# An antibody Fv against a head-tail adaptor from Actinomycetes

Target, the adaptor or possibly one domain of it: MGIPAWLLRHEITVEPYEGSGANGPIYGDARTVRCFLDEGRTAVRNSEGREVTAEAVAYCPLDAGIGTEDRVTALGRESRVLTVKRRDGGGLPTPDHLEVALQ

Starting Fv: VH: QVQLVQSGAEVKKPGASVKVSCKASGYDFGYIMLHWVRQAPGQGLEWMGRILLFVHRTKYAPRLQDRVTMTRDTSTSTVYMELSSLRSEDTAVYYCARNQEDTPYPFAVWGQGTTVTVSS VL: DVVMTQSPLSLPVTLGQPASISCKSSQSLLDSTGDNLLNWFQQRPGQSPRRLIYKASNRASGVPDRFSGSGSGTDFTLKISRVEAEDVGVYYCMQDLTLPPTFGQGTRLEIK

Modelled complex:
Amino acid sequence: MGIPAWLLRHEITVEPYEGSGANGPIYGDARTVRCFLDEGRTAVRNSEGREVTAEAVAYCPLDAGIGTEDRVTALGRESRVLTVKRRDGGGLPTPDHLEVALQ
Amino acid sequence: QVQLVQSGAEVKKPGASVKVSCKASGYDFGYIMLHWVRQAPGQGLEWMGRILLFVHRTKYAPRLQDRVTMTRDTSTSTVYMELSSLRSEDTAVYYCARNQEDTPYPFAVWGQGTTVTVSS
Amino acid sequence: DVVMTQSPLSLPVTLGQPASISCKSSQSLLDSTGDNLLNWFQQRPGQSPRRLIYKASNRASGVPDRFSGSGSGTDFTLKISRVEAEDVGVYYCMQDLTLPPTFGQGTRLEIK
């Protein structure tokens, strides 16, 4: 049981990070992911425990396959994934999801 | 037939705080996207903020963000909006509004409004 | 913030005649799926606002078919085909494409 389709009203393009080459990061083929995109500056905590500012957060199904370092286009703007966290419903009977913070 | 039922009218002095409740009916509390909007006498609508219940995230209007807090109580299906350091210009009717059941379309259901009067 | 501009701000109408309200946004309200995220609300005297139209042209449940919405991008219109006494009130457009959601100034509809 996953996030209801009606909640996933937005679409983002994801280019998976596939490593680094001599000229910087290498990305795989673009794919689309349905999500709930929450625009606006949001303080998030990265894996090093530091607070960073995201310009948007995408709430995605757990099987979205989005990782840190991936390149994401949302609302026509390309950005980098800052953090990916698995989140629960905070005491509500709603499905687990990915919280994908975007630069 | 979902409904939002708000707490009753309040009269407050400048400098006090007010906490307005918005109780949701229906089975879908965790999927509510709830907004608060206020309307000063004779004026238009001013957005105050939003709480997304499925991810427990809030966003506030920048001009209010130092004074407004929105919280939830899952056991009573109630959202609260608290506004502190009240001023006379905070006199308004305060409304909560939510998305349509099983859809993301906002402001489909409105509470009845809560009149808050701030006077000496 | 997206600025929403309504015209006219005051709209006296004869009963049974049509009424038309314009709303213009400072940027396109078209989302990535092709929907225009523009809403219309009616606020009768002493009452909460009531949603009439969502996604520019979709009538909300229970709203009479004399209300219709149209437009795309930045220009939107609410039409009432035959104004009735119960239609007296203030009408607001609102965009929900980006936060903060923003309202027009309101259009006061009165029976002359």

The target site combined a hydrophobic patch around Trp6, Leu7, Phe36 and Tyr59 with charged residues, including Arg9, Asp38 and Glu99. The starting Fv met it mainly through its heavy-chain CDR loops.

All structures and binding effects here were predicted computationally, not measured in a laboratory. Numbering is sequential along each chain rather than following an antibody scheme. Each trial modified the incumbent, the best design so far, and was compared with it.

## The aromatic patch and its neighbors

For trial 1, heavy-chain Phe54Tyr with light-chain Leu37Arg, predicted binding was far lower. Phe54 in CDR-H2 had rested against target Leu7, Phe36 and Tyr59, while light-chain Leu37 grazed target Arg9. The variant had no reliable pose, but burying a hydroxyl or bringing two arginines together could have been costly.

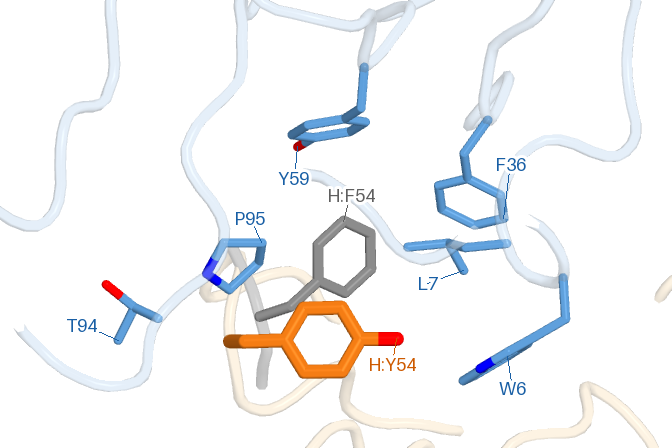
Heavy-chain Phe54Tyr, with the old side chain gray, the new one orange, and target residues including Leu7, Phe36 and Tyr59 blue. Throughout, dashed lines are the polar contacts of just the one model drawn; the text goes by what most predictions agree on, which may be fewer bonds.

I'd call trial 2, heavy-chain Arg57Tyr and Pro104Arg, a big loser for predicted binding. Arg57 in CDR-H2 had hydrogen-bonded to target Tyr59 and paired with Glu99; Pro104 in CDR-H3 had sat against target Trp6 and Arg9. No dependable pose emerged. A lost salt bridge and repulsion from Arg9 were both plausible causes.

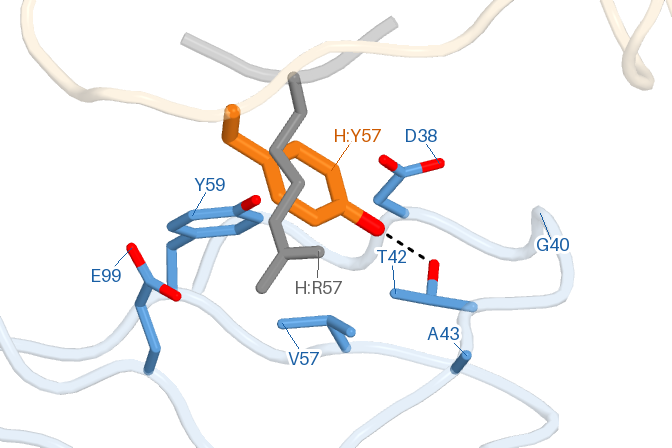
Heavy-chain Arg57Tyr near target Tyr59 and Glu99.

Trial 3, heavy-chain Met33Tyr with light-chain Ser32Asn, had a strongly unfavorable computed effect. Met33 in CDR-H1 had contacted target Phe36, and light-chain Ser32 only brushed target Glu11. The new placement was uncertain, though a rigid ring may not have fitted where flexible methionine did.

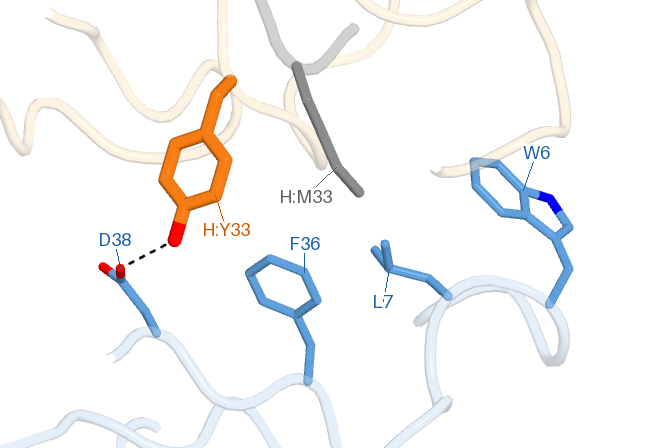
Heavy-chain Met33Tyr near target Leu7 and Phe36.

With heavy-chain Phe54Thr and Arg57His in trial 4, the modelled hold loosened sharply, leaving no trustworthy pose. Threonine probably covered less of the hydrophobic patch, and the shorter, mostly neutral histidine would be a poorer partner for target Glu99.

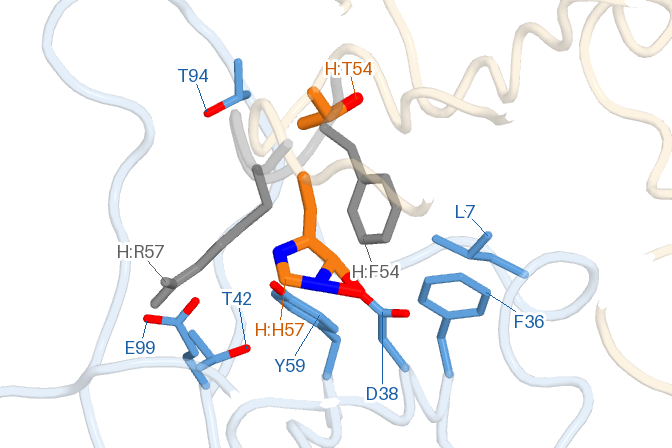
Heavy-chain Phe54Thr and Arg57His near target Phe36, Tyr59 and Glu99.

In trial 5, heavy-chain Tyr31Asn with light-chain Ser32Thr, the predicted interface was far worse than the incumbent's. Tyr31 in CDR-H1 had spanned target Pro4, Trp6, Leu7, Thr94 and Pro95, whereas light-chain Ser32 was peripheral. The new contacts were unresolved, but small, polar asparagine seemed unlikely to replace that ring.

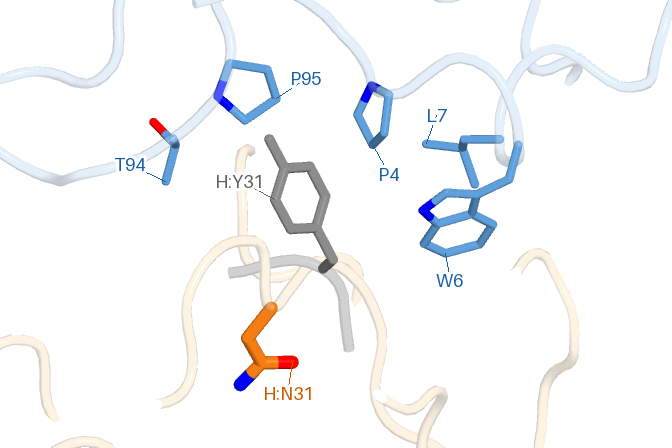
Heavy-chain Tyr31Asn near target Pro4, Trp6 and Pro95.

## Around target Asp38 and Trp6

For trial 6, heavy-chain Lys59Val and Thr103Asp, predicted binding was about steady, and the starting design stayed. Lys59 in CDR-H2 had formed a salt bridge to target Asp38 and a hydrogen bond to the Glu39 backbone; valine kept neither. Heavy-chain position 103 skimmed target Trp6 either way. Other contacts came and went, and new packing against target Leu7 and Pro95 may have offset the losses.

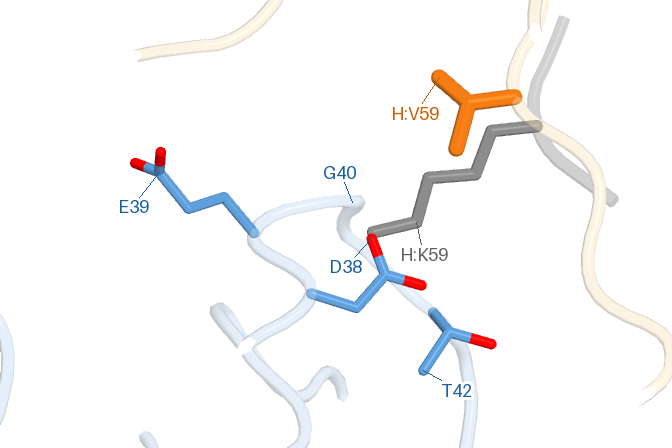
Heavy-chain Lys59Val near target Asp38, Glu39 and Gly40.

I'd call trial 7, heavy-chain Tyr31Asn and Asp102Leu, a severe loss for expected binding. Both original residues had leaned on target Trp6, and the variant could not be placed confidently. As in trial 5, suspicion fell on the missing ring, although neither trial isolated it.

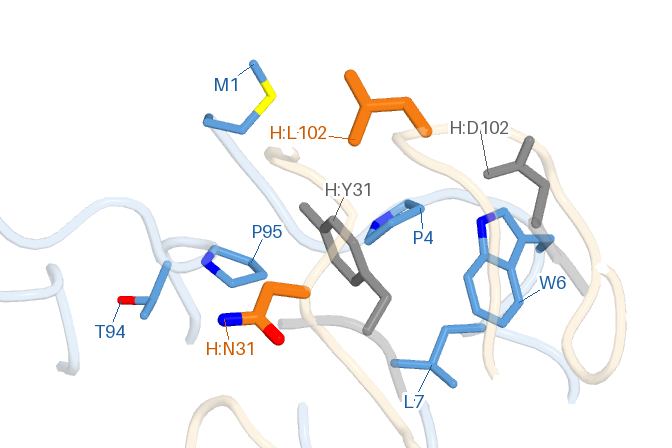
Heavy-chain Tyr31Asn and Asp102Leu near target Pro4, Trp6 and Leu7.

Trial 8, heavy-chain Asn99Phe and Thr103Ala, had an unfavorable predicted effect. Both CDR-H3 residues had only grazed target Trp6, and the new pose was unreliable, so contacts did not explain the result.

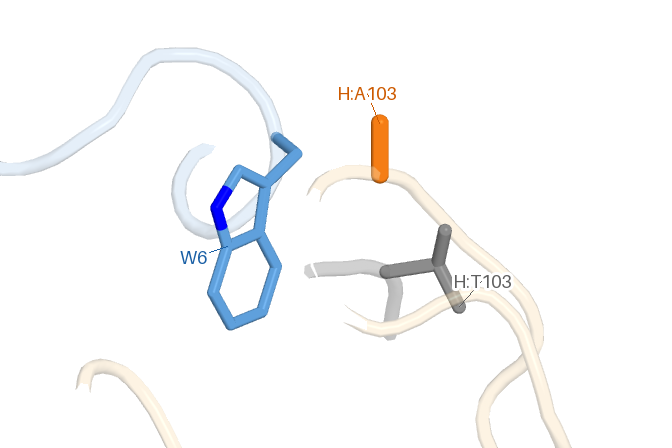
Heavy-chain Thr103Ala near target Trp6, laid onto the incumbent's pose.

With heavy-chain Tyr31Phe and Leu52Arg in trial 9, the computed grip weakened greatly, and no convincing pose remained. Position 31 kept its ring but lost its hydroxyl. Leu52 in CDR-H2 had lain against target Phe36, where a long, charged arginine may have been hard to bury.

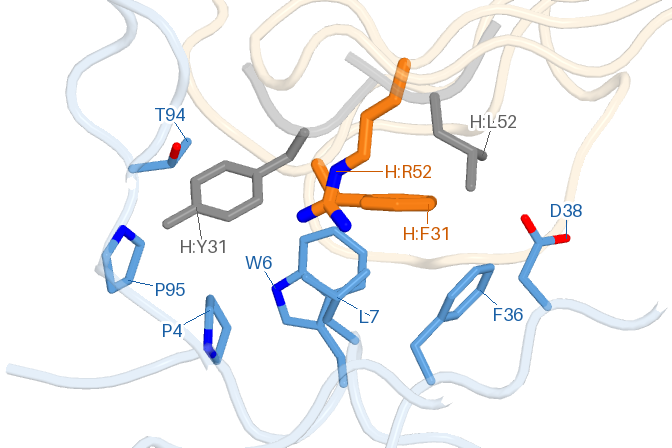
Heavy-chain Tyr31Phe and Leu52Arg near target Trp6, Phe36 and Asp38, laid onto the incumbent's pose.

In trial 10, heavy-chain Arg57Tyr with light-chain Thr98Asp, the modelled interface was far worse than the incumbent's. Its geometry was uncertain, but tyrosine could not keep the salt bridge to target Glu99. Thr98 in CDR-L3 had brushed target Glu39, which might have repelled an aspartate.

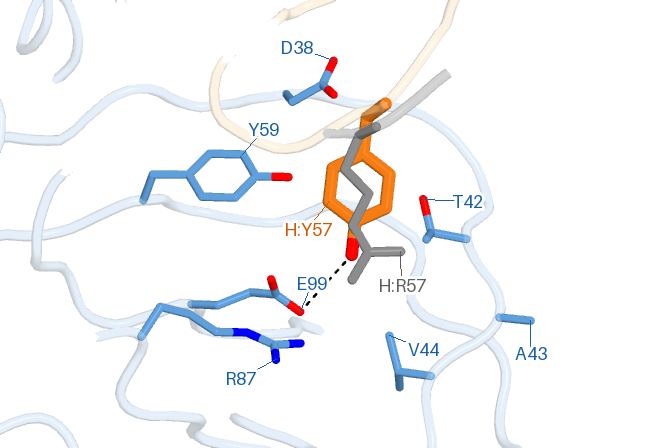
Heavy-chain Arg57Tyr near target Tyr59, Arg87 and Glu99.

For trial 11, heavy-chain Arg50Gln with light-chain Leu97Tyr, predicted binding was lower. Arg50 in CDR-H2 had paired with target Asp38, and light-chain Leu97 had just reached target Glu39. Neither replacement made a lasting contact, and heavy-chain Tyr31 lost target Leu7 and Thr94. The missing salt bridge plausibly contributed.

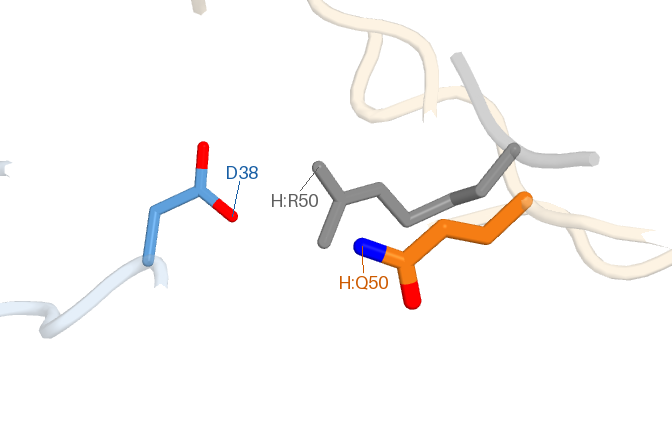
Heavy-chain Arg50Gln near target Asp38.

I'd call trial 12, heavy-chain Gln100Ala and Asp102Tyr, roughly neutral for predicted binding, and neither substitution was kept. Position 100 made no consistent target contact before or after, while Tyr102 rested on target Trp6 as aspartate had.

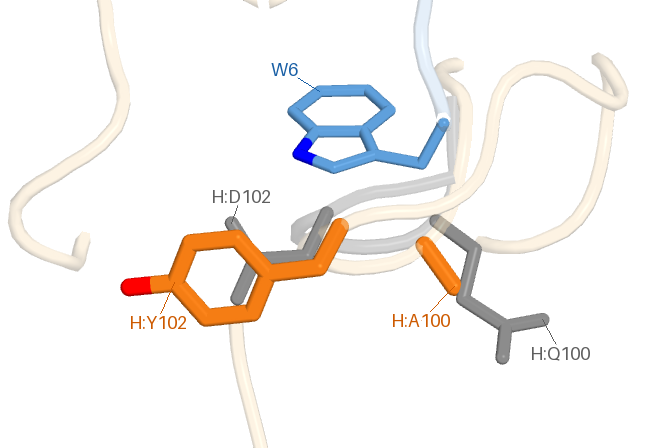
Heavy-chain Gln100Ala and Asp102Tyr with target Trp6.

## The hydrophobic center and its rim

Trial 13, heavy-chain Leu52Glu and Pro104Ala, had a strongly unfavorable modelled effect and gave no credible pose. Glutamate would have put a negative charge beside target Phe36 and near Asp38. Alanine may have relaxed the loop where proline had met target Trp6 and made a backbone hydrogen bond to Arg9.

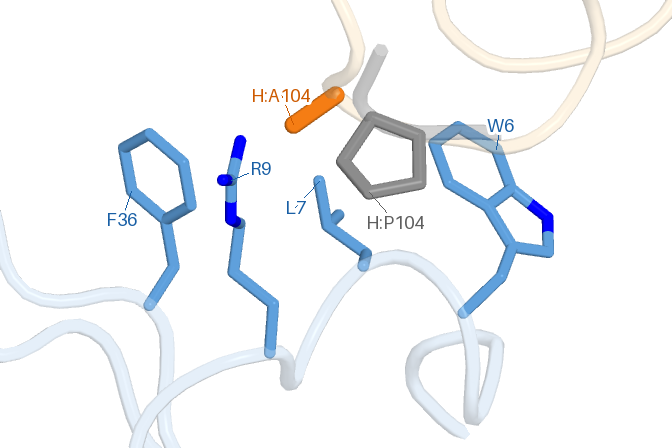
Heavy-chain Pro104Ala near target Trp6 and Arg9, laid onto the incumbent's pose.

With heavy-chain Tyr31Met and Phe54Met in trial 14, the predicted hold slackened drastically. Both rings had contacted target Leu7 and the surrounding patch, and their replacements could not be located reliably. Hydrophobicity alone was apparently insufficient at one or both positions.

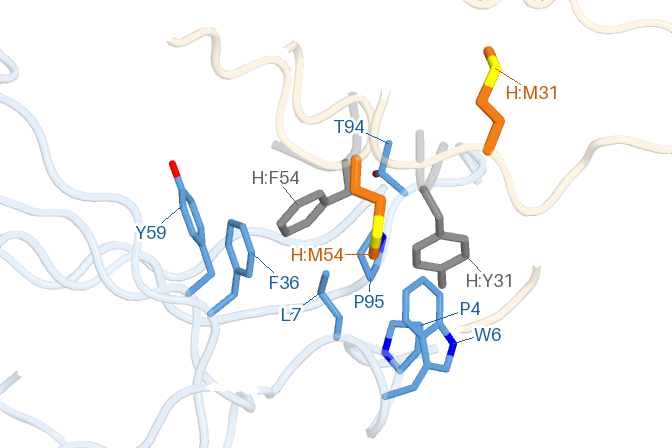
Heavy-chain Tyr31Met and Phe54Met near target Trp6, Leu7 and Phe36.

In trial 15, heavy-chain Arg57Lys and Asp102Tyr, the predicted interface was better, and this variant became the incumbent. Lys57 kept the salt bridge to target Glu99, still near the like-charged Arg87, and packed against Tyr59 instead of hydrogen-bonding to it. Tyr102 maintained contact with target Trp6. Heavy-chain Phe54 traded target Tyr59 for Pro95, heavy-chain Pro104 gained target Leu7, and contacts with target Gly90 and Thr94 disappeared. Trial 12 hinted that lysine mattered, but neither substitution was tested alone.

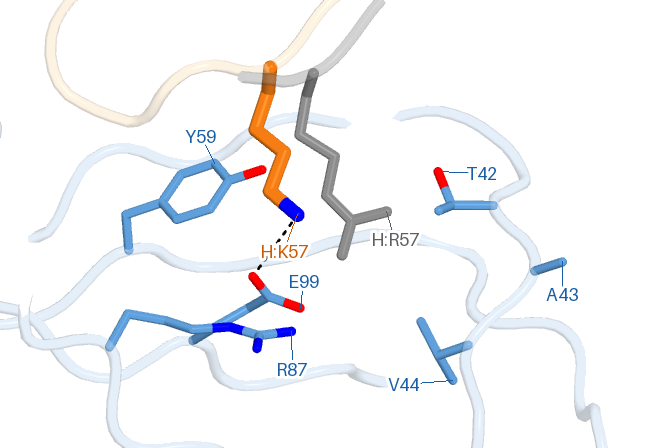
Heavy-chain Arg57Lys near target Tyr59, Arg87 and Glu99.

For trial 16, heavy-chain Gly30Ile with light-chain Thr33Leu, computed binding was higher, and both were carried forward. Heavy-chain Ile30 reached target Pro93, where glycine had made no stable contact. Light-chain Leu33 in CDR-L1 kept threonine's contact with target Glu11 and added Arg34. The larger nonpolar side chains probably extended packing at the rim.

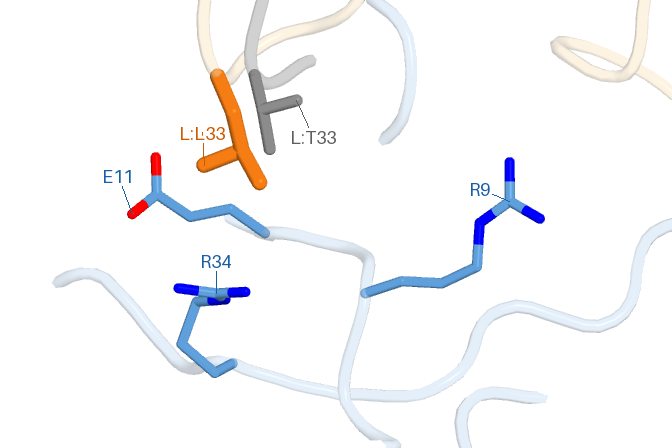
Light-chain Thr33Leu near target Arg9, Glu11 and Arg34.

I'd call trial 17, heavy-chain Met33Ile and Thr103Asn, a winner for predicted binding, and it became the incumbent. Ile33 touched target Leu7 as well as Phe36, while position 103 still only grazed target Trp6. Heavy-chain Phe54 gained target Ile3, although heavy-chain Tyr31 lost target Pro95 and heavy-chain Pro104 lost its hydrogen bond to target Arg9. Compact, branched isoleucine may have fitted the patch better, but its contribution was not isolated.

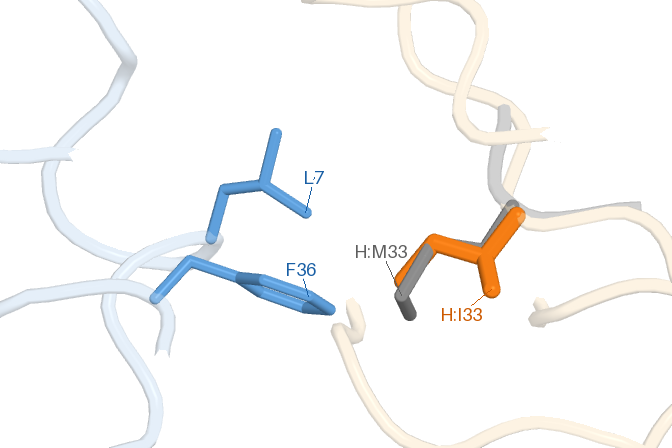
Heavy-chain Met33Ile near target Leu7 and Phe36.

Trial 18, heavy-chain Tyr31Ile with light-chain Leu99Phe, had an unfavorable predicted effect and was dropped. Ile31 kept target Trp6 but lost Pro4. Light-chain Phe99 turned a glancing contact into packing against target Glu39 and Gly40, with a backbone hydrogen bond to Glu39, and heavy-chain Lys59 gained contacts nearby. Losing the tyrosine may have outweighed those additions.

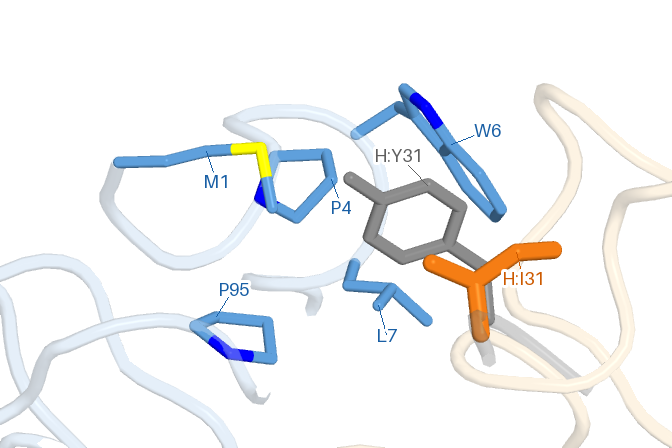
Heavy-chain Tyr31Ile near target Pro4 and Trp6.

## The whole interface

The best design came from trial 17 and was predicted to bind far better than the start, with a confidently modelled interface. It carried heavy-chain Gly30Ile, Met33Ile, Arg57Lys, Asp102Tyr and Thr103Asn, plus light-chain Thr33Leu.

Final Fv: VH: QVQLVQSGAEVKKPGASVKVSCKASGYDFIYIILHWVRQAPGQGLEWMGRILLFVHKTKYAPRLQDRVTMTRDTSTSTVYMELSSLRSEDTAVYYCARNQEYNPYPFAVWGQGTTVTVSS VL: DVVMTQSPLSLPVTLGQPASISCKSSQSLLDSLGDNLLNWFQQRPGQSPRRLIYKASNRASGVPDRFSGSGSGTDFTLKISRVEAEDVGVYYCMQDLTLPPTFGQGTRLEIK

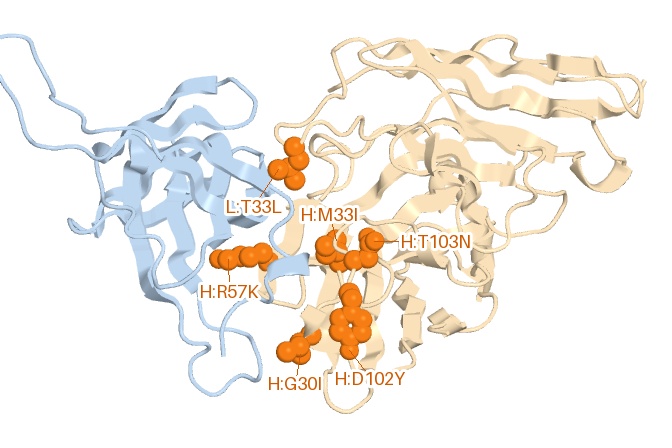
The final complex, with the target pale blue, the binder pale orange and side chains that differ from the start as orange spheres.

The predictions favored a closely fitted hydrophobic center over target Trp6, Leu7 and Phe36: heavy-chain aromatics Tyr31 and Phe54, aliphatic Ile33 and Leu52, and Pro104. Beside it, they favored positive charge at heavy-chain positions 50 and 57, facing target Asp38 and Glu99, whereas heavy-chain Lys59 appeared more dispensable. At the rim, nonpolar heavy-chain Ile30 and light-chain Leu33 helped as a pair, and light-chain Asp96 met target Arg9 in the final model.

Since substitutions always came in pairs, these positional preferences remain inferences. The predictions argued against removing the central rings, placing tyrosine at heavy-chain 33 or 54, putting either charge at heavy-chain 52, or neutralizing heavy-chain 50 or 57.